# Designing a minibinder against a Death-on-curing family protein

The site on this Death-on-curing family protein from Synechococcales posed a problem of mixed chemistry. Lysines, arginines, histidines and glutamates lay beside aromatic and aliphatic side chains, spread over helices and loops. A binder had to cover the nonpolar surface while giving the nearby polar groups acceptable partners.

Target sequence: MRIAPGTLILPGPFEIARVHAATINKHGGLQVTPDPRRIETALEEVLTFHTFRPEADIALLAAVVAYAFAKGHPLPDGNKRVAFFSVKMVLRANGFEWKPRHEEAEQRLWQIAETSPAQRDQMLEELSIWIRQSCTPLSS

Starting design, a 79-residue helical minibinder: MTERQKELVREVLRDLGFDEEEVESLEELAEELEELIKEGKSDEELFKRFAFWASGGPTEEIKEIWKKFKKKLLEILKQ

All structures and binding effects described here came from prediction, and none was measured. Each variant was made from the best design so far, called the reference, and compared with it.

In the starting model, the binder's helix 2 ran past the target's F85 and the segment from K99 to E103. From helix 3, W53 lay against target F84, H102, A105, E106 and L109. Binder F18, S55 and I62 gathered around H27 in a target loop.

## The H102 segment and the H27 loop

E32K, in the binder's helix 2, was predicted to impair binding severely. The glutamate had packed against target R101 and H102 and formed hydrogen bonds to H102 and to the backbone of H102 and E103. With lysine, the binder could not be placed reliably. A positive group probably suited neither these hydrogen bonds nor the neighbouring arginine.

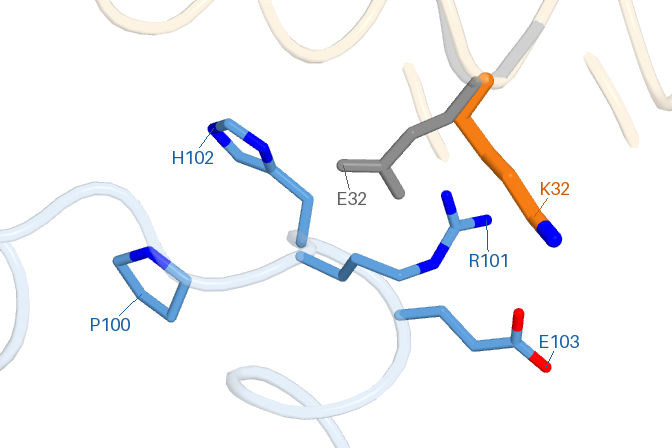
E32K laid onto the earlier design's pose near target R101, H102 and E103, with the old side chain gray, the new one orange and target residues blue. Throughout, dashed lines are the polar contacts of just the one model drawn; some don't hold up in repeat predictions, and the text doesn't count them.

S55A, in helix 3, ranked higher and became the reference. Serine had packed against target H27, whereas alanine only grazed T23, K26, H27 and R81. The contacts did not explain the gain. Alanine favors helices and has no hydroxyl to desolvate, and either property may have contributed.

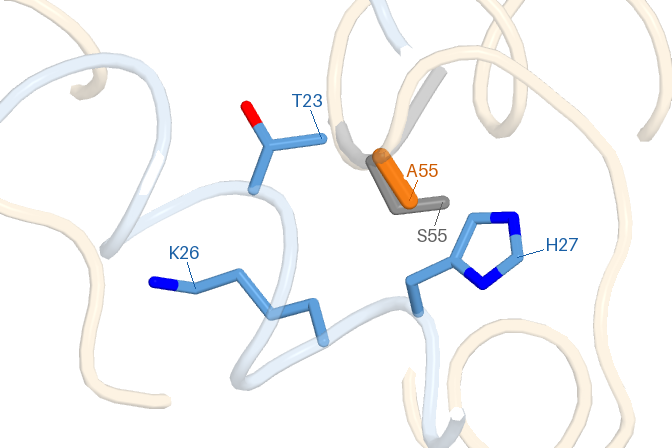
S55A beside target T23, K26 and H27.

E32D was expected to hurt badly. Aspartate kept the negative charge, but the model gave no dependable arrangement of the complex. Being a methylene shorter, it probably could not reach the hydrogen-bonding groups around target H102, which suggested that charge alone was insufficient.

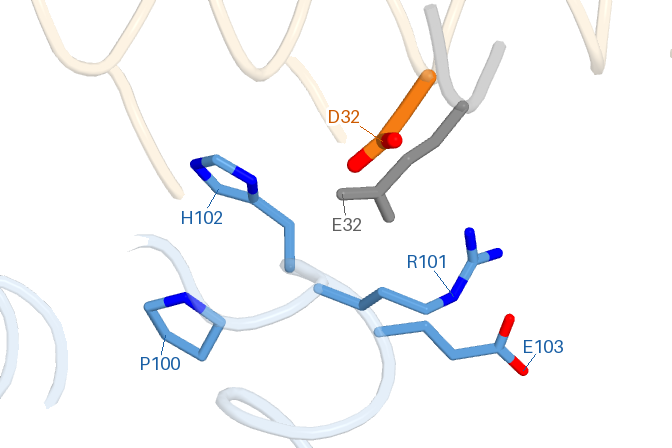
E32D with target P100, R101, H102 and E103.

## Helix 2 along the F85 face

E21I was predicted to improve binding and was carried forward. At this helix 2 position, glutamate had made only glancing contact with target V19, F85, M89 and R92. Isoleucine packed against V19, F85 and M89. The likely benefit was that a branched hydrocarbon could cover this nonpolar patch, where a carboxylate would be costly to bury.

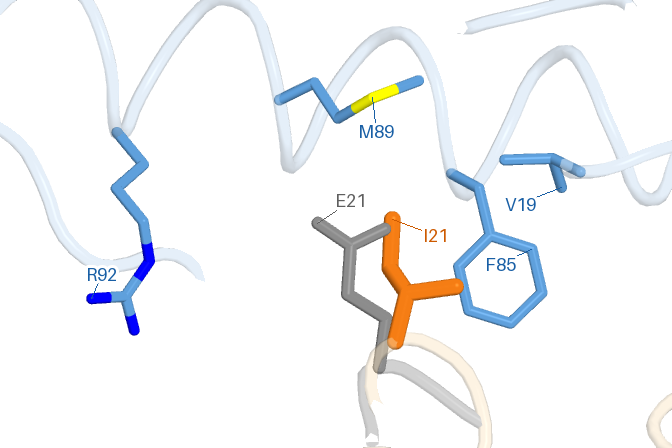
E21I among target V19, F85, M89 and R92.

S25N, a turn further along, also ranked higher and joined the reference. Serine had packed on target F85 and hydrogen-bonded to H102 through its side chain and through a backbone contact. Asparagine preserved these interactions and extended the packing to F84 and H102. Elsewhere, binder E24 lost a salt bridge to target K99, and E32 lost its hydrogen bond to the E103 backbone. The amide seemed to fill the space better while remaining a partner for the histidine.

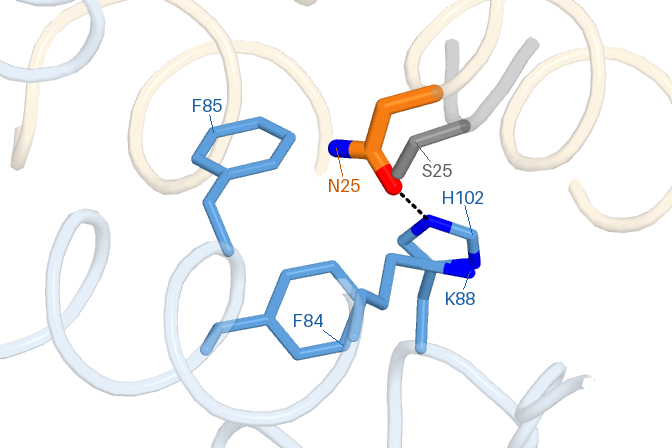
S25N with target F84, F85, K88 and H102.

## Around H102, R81 and T23

E32Q ranked far lower. Glutamine reproduced the glutamate's packing on target R101 and H102 and its hydrogen bonds to H102, and binder W53 even gained packing on target R81. The contact pattern therefore did not account for the drop. Since the two side chains are similar in shape, the missing negative charge was the most plausible cause. Together with the aspartate result, this implied a need for both charge and reach.

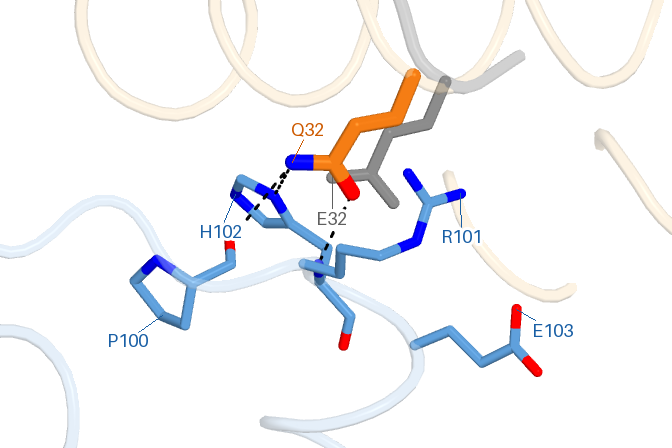
E32Q beside target R101, H102 and E103.

A54Y, in helix 3, was expected to hurt substantially. Alanine had lightly brushed target T23, H27 and R81, while tyrosine packed on H27 and had a backbone hydrogen bond with R81. These added contacts did not explain the loss, though the large ring may have been difficult to accommodate so close to the target loop.

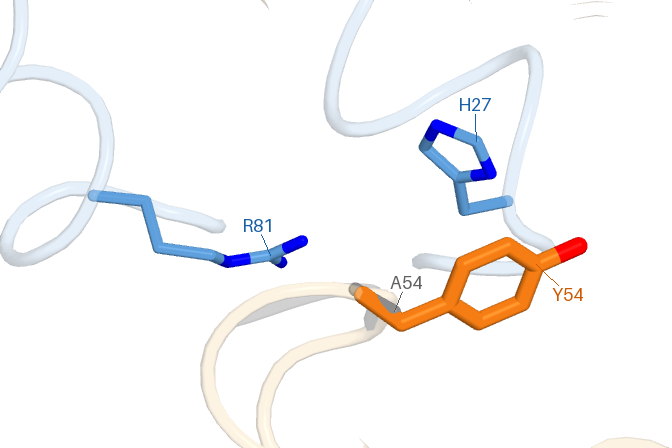
A54Y with target H27 and R81.

E22L, in helix 2, ranked about level with the reference and was not kept. The glutamate had formed salt bridges with target K26 and R81 in the starting model, but by now it only skimmed A22 and T23. Leucine packed on T23 and F85, and binder W53 gained contact with R81, while binder N25 lost its packing on F84. The gains and the loss may have offset each other.

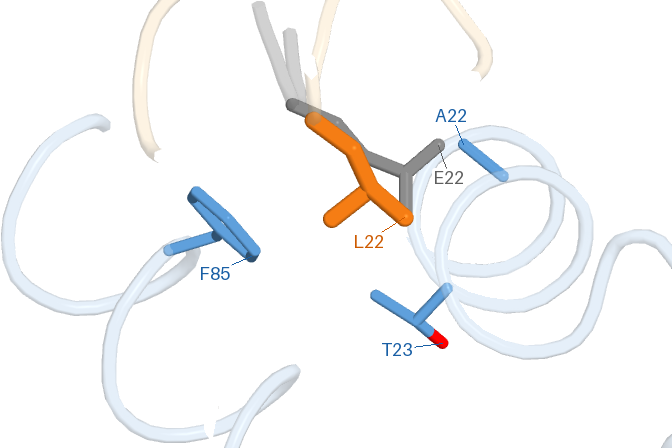
E22L near target A22, T23 and F85.

E32M was predicted to impair binding greatly. The glutamate's contacts with target R101 and H102 gave way to a complex with no trustworthy geometry. Methionine offered length and flexibility, but apparently these could not substitute for a charged hydrogen-bond acceptor.

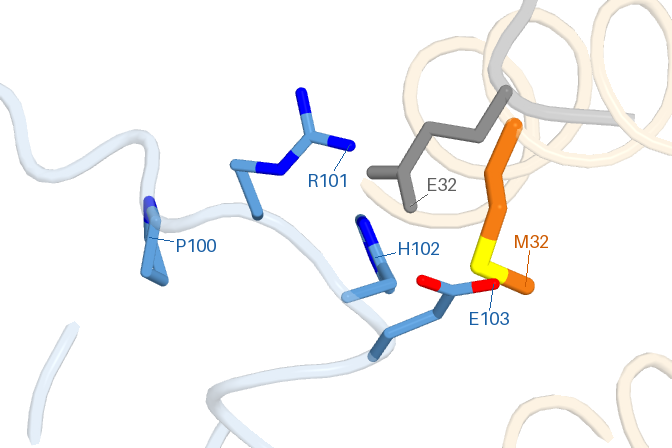
E32M with target P100, R101, H102 and E103.

L29M, also in helix 2, was expected neither to help nor to hurt, and leucine stayed. Either side chain packed on target H102. Binder E22 gained packing on target T23, and E32 gained a salt bridge to R101 and a hydrogen bond to the E103 backbone, without any net benefit. A flexible nonpolar side chain of about this size seemed adequate.

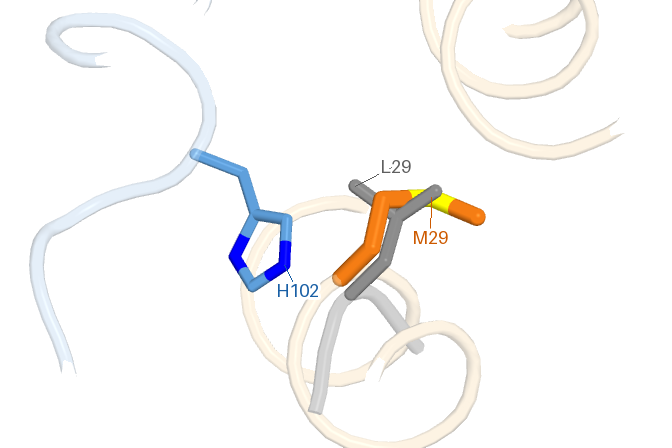
L29M against target H102.

## The K26 edge and the R101 to E103 segment

The combination of D19E, L29F and I65L ranked lower. In the loop before helix 2, position 19 exchanged packing on target A22 for a salt bridge to R18. Phenylalanine at 29 still packed on H102. In helix 4, leucine at 65 scarcely reached target K26, on which isoleucine had packed.

Other contacts shifted too. Binder R49 moved its salt bridge from target E103 to E106, E22 paired with R81, and E32 hydrogen-bonded to the E103 backbone. Crowding by the phenylalanine or looser packing at 65 could have mattered, but no edit could be singled out.

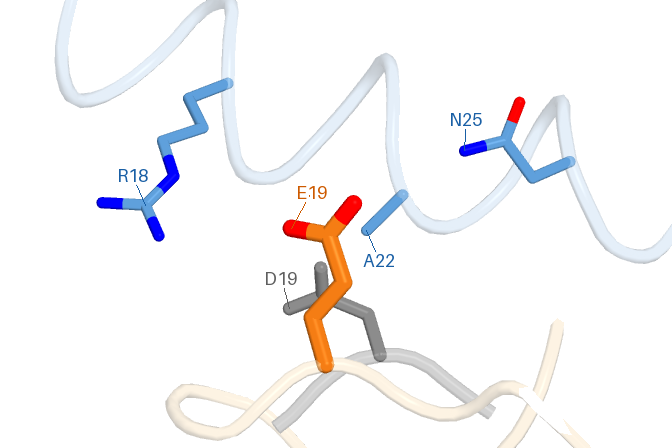
D19E with target R18, A22 and N25.

E22D left predicted binding essentially unchanged and was set aside. Aspartate, like glutamate, sat loosely by target A22 and T23, and it also grazed F85. Binder W53 again gained packing on target R81 as N25 lost it on F84. Side-chain length appeared to matter little here.

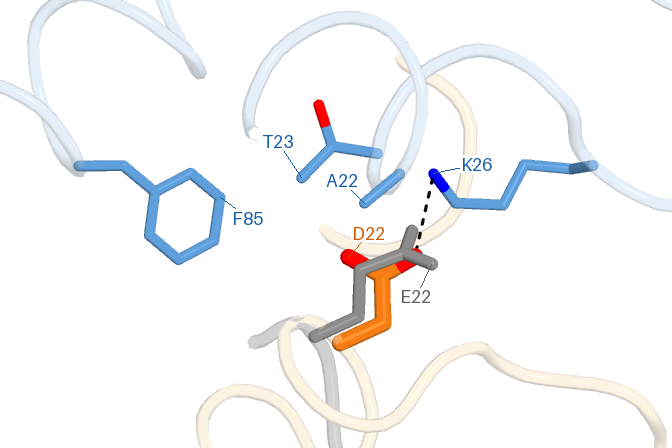
E22D near target A22, T23, K26 and F85.

E32I was expected to hurt heavily. No convincing bound position emerged to replace the one in which glutamate engaged target R101 and H102. Isoleucine's side chain cannot form hydrogen bonds, so the nonpolar character that suited position 21 was probably misplaced against this polar segment.

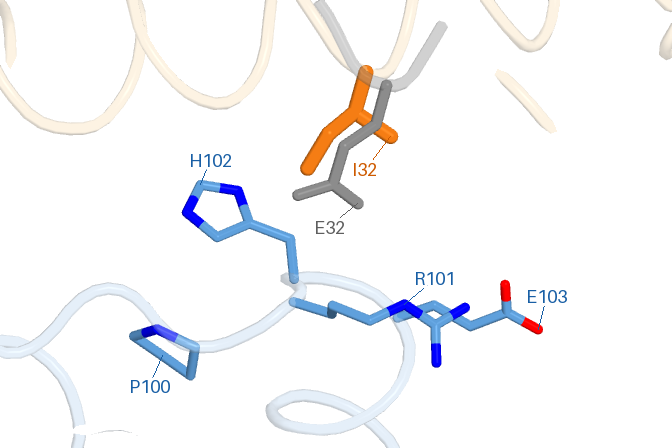
E32I beside target R101, H102 and E103.

With E32Y, the design ranked much lower. Tyrosine packed on and hydrogen-bonded to target E103, abandoning the glutamate's contacts with R101 and H102. Binder R49 lost its packing and salt bridge with E103 and paired with E106 instead. The bulky, neutral ring seemed to displace a neighbour without replacing what the carboxylate had supplied.

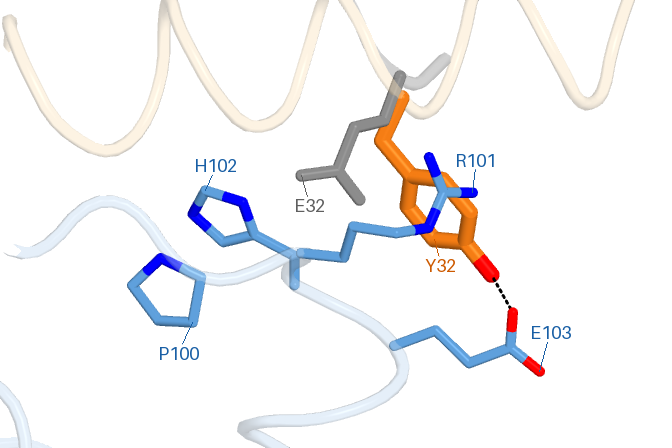
E32Y with target P100, R101, H102 and E103.

E32K, tried again on the current reference, was predicted to impair binding sharply. The glutamate's hold on target R101 and H102 once more gave way to an uncertain placement. The edits gained at 21, 25 and 55 evidently could not compensate for this charge reversal.

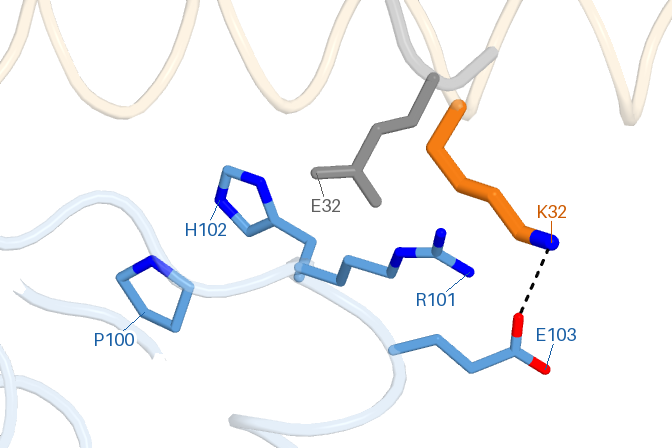
E32K near target R101, H102 and E103.

L16M, in helix 1, ranked about the same and was not adopted. Leucine had been at the margin of target K26, and methionine made no persistent contact with the target. The position probably contributed little to the interface.

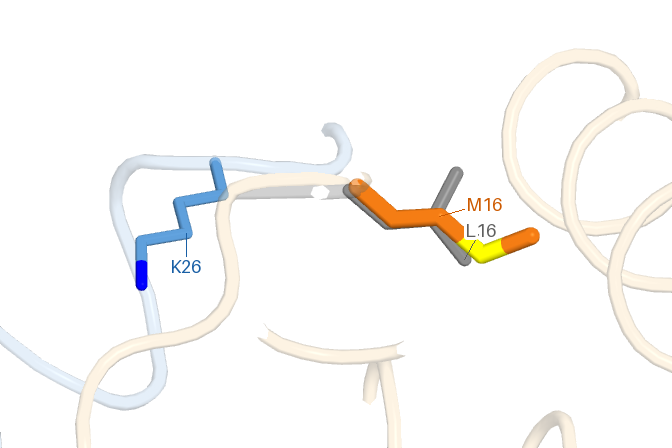
L16M with target K26.

## The start of helix 2 and its preceding loop

N25K in the binder was expected to hurt a great deal. Lysine retained packing on target F85 but lost the asparagine's packing on F84 and H102 and its hydrogen bonds to H102. The disturbance spread: binder I21 moved from F85 toward target A22, E28 lost its salt bridge to K99, and F52 came away from K80. Binder E32 regained a hydrogen bond to the E103 backbone but also lay near that residue's like charge. A long cation apparently fitted poorly where serine and asparagine had each partnered the histidine.

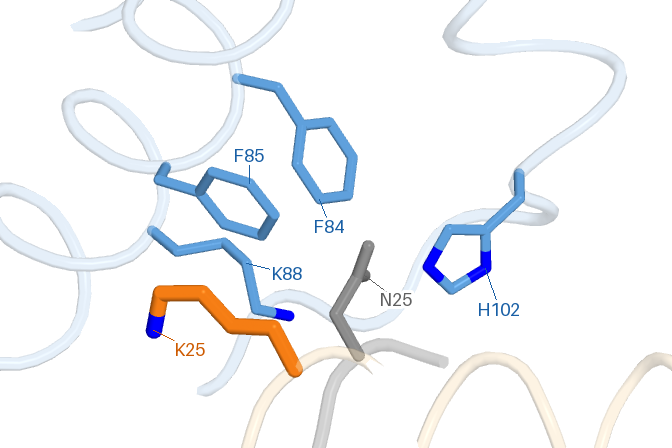
Binder N25K with target F84, F85, K88 and H102.

E22K ranked far below the reference. Where glutamate had made little contact, lysine packed on target T23 and hydrogen-bonded to its backbone, but it also brought a positive charge close to R81. Binder W53 gained packing on R81 and E61 gained a hydrogen bond to H27, while N25 lost contact with F84. Because leucine and aspartate had been tolerated with the same changes at W53 and N25, repulsion from R81 was the likeliest explanation.

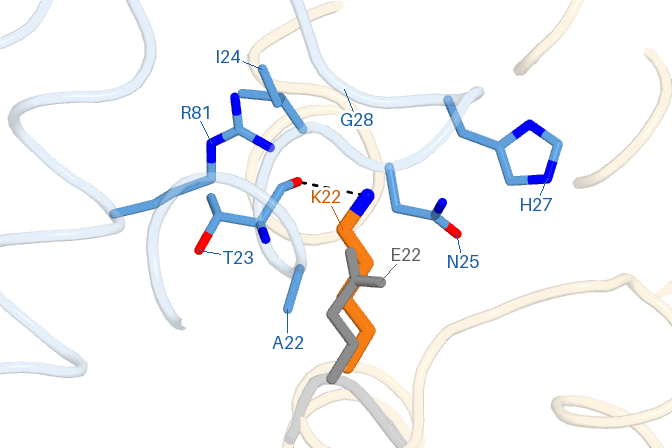
E22K with target A22, T23, H27 and R81.

Together, D19E, E22L and E27A were predicted to improve binding, and all three were kept. Glutamate at 19 packed on target A22, as aspartate had, and leucine at 22 packed on T23 and F85. Position 27, in helix 2, had no lasting target contact before or after. Binder W53 gained packing on target R81, while N25 lost it on F84 and E28 lost it on K99.

E22L alone had been neutral, and D19E had appeared only in a combination that ranked lower, so the gain could not be assigned to one edit. Alanine at 27 might have stabilized the helix or eased repulsion in this acidic stretch, but it was never tested alone.

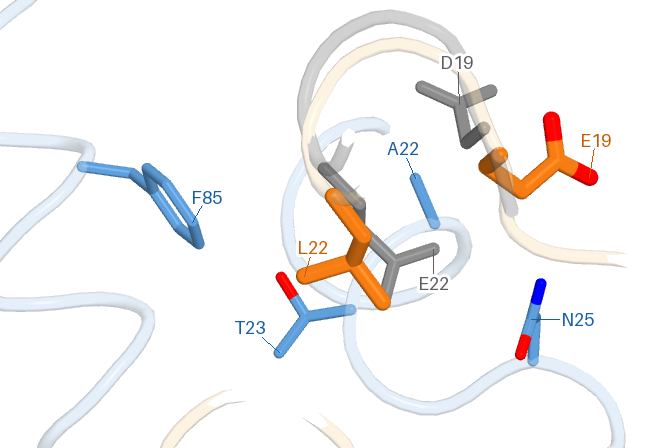
E22L and D19E with target A22, T23, N25 and F85.

## The assembled interface

That variant was the best design overall, carrying D19E, E21I, E22L, S25N, E27A and S55A. It ranked far higher than the starting design, and its interface was predicted with confidence.

Final sequence: MTERQKELVREVLRDLGFEEILVENLAELAEELEELIKEGKSDEELFKRFAFWAAGGPTEEIKEIWKKFKKKLLEILKQ

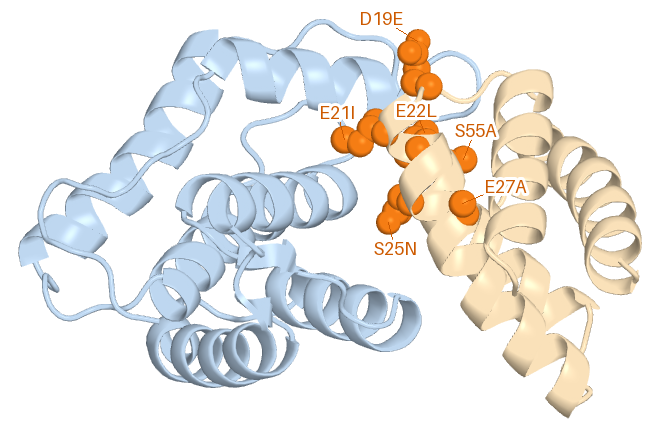
The final complex, with the target pale blue, the binder pale orange and side chains that differ from the start shown as orange spheres.

## What the predictions favored

The clearest preference was for glutamate at binder position 32, against target R101 and H102. Shorter, neutral, nonpolar, aromatic and positive replacements all ranked far lower. Around the same histidine, the predictions favored a compact hydrogen-bonding residue at 25, with asparagine ahead of serine, and accepted leucine or methionine at 29.

The target's V19 and F85 patch favored a nonpolar residue such as isoleucine at 21. Position 22 accepted leucine or an acid. Alanine was preferred to serine at 55 and to tyrosine at 54, and in the final model the backbone at these positions hydrogen-bonded to target R81.

Binder F52 and W53 supplied broad aromatic packing across the target's R81, E106 and L109 surface, and F18 and I65 lay against H27. Salt bridges joined binder E28 to K99, E35 to R101 and R49 to E103. None of these binder residues was edited alone, so the case for keeping them rested on their modelled contacts.

The predictions argued against lysine at 22, 25 or 32, against a large ring at 54, and against any of the tested departures from E32. Extra contacts alone were a poor guide, since predicted binding seemed to depend more on whether charge, reach and size matched the local target surface.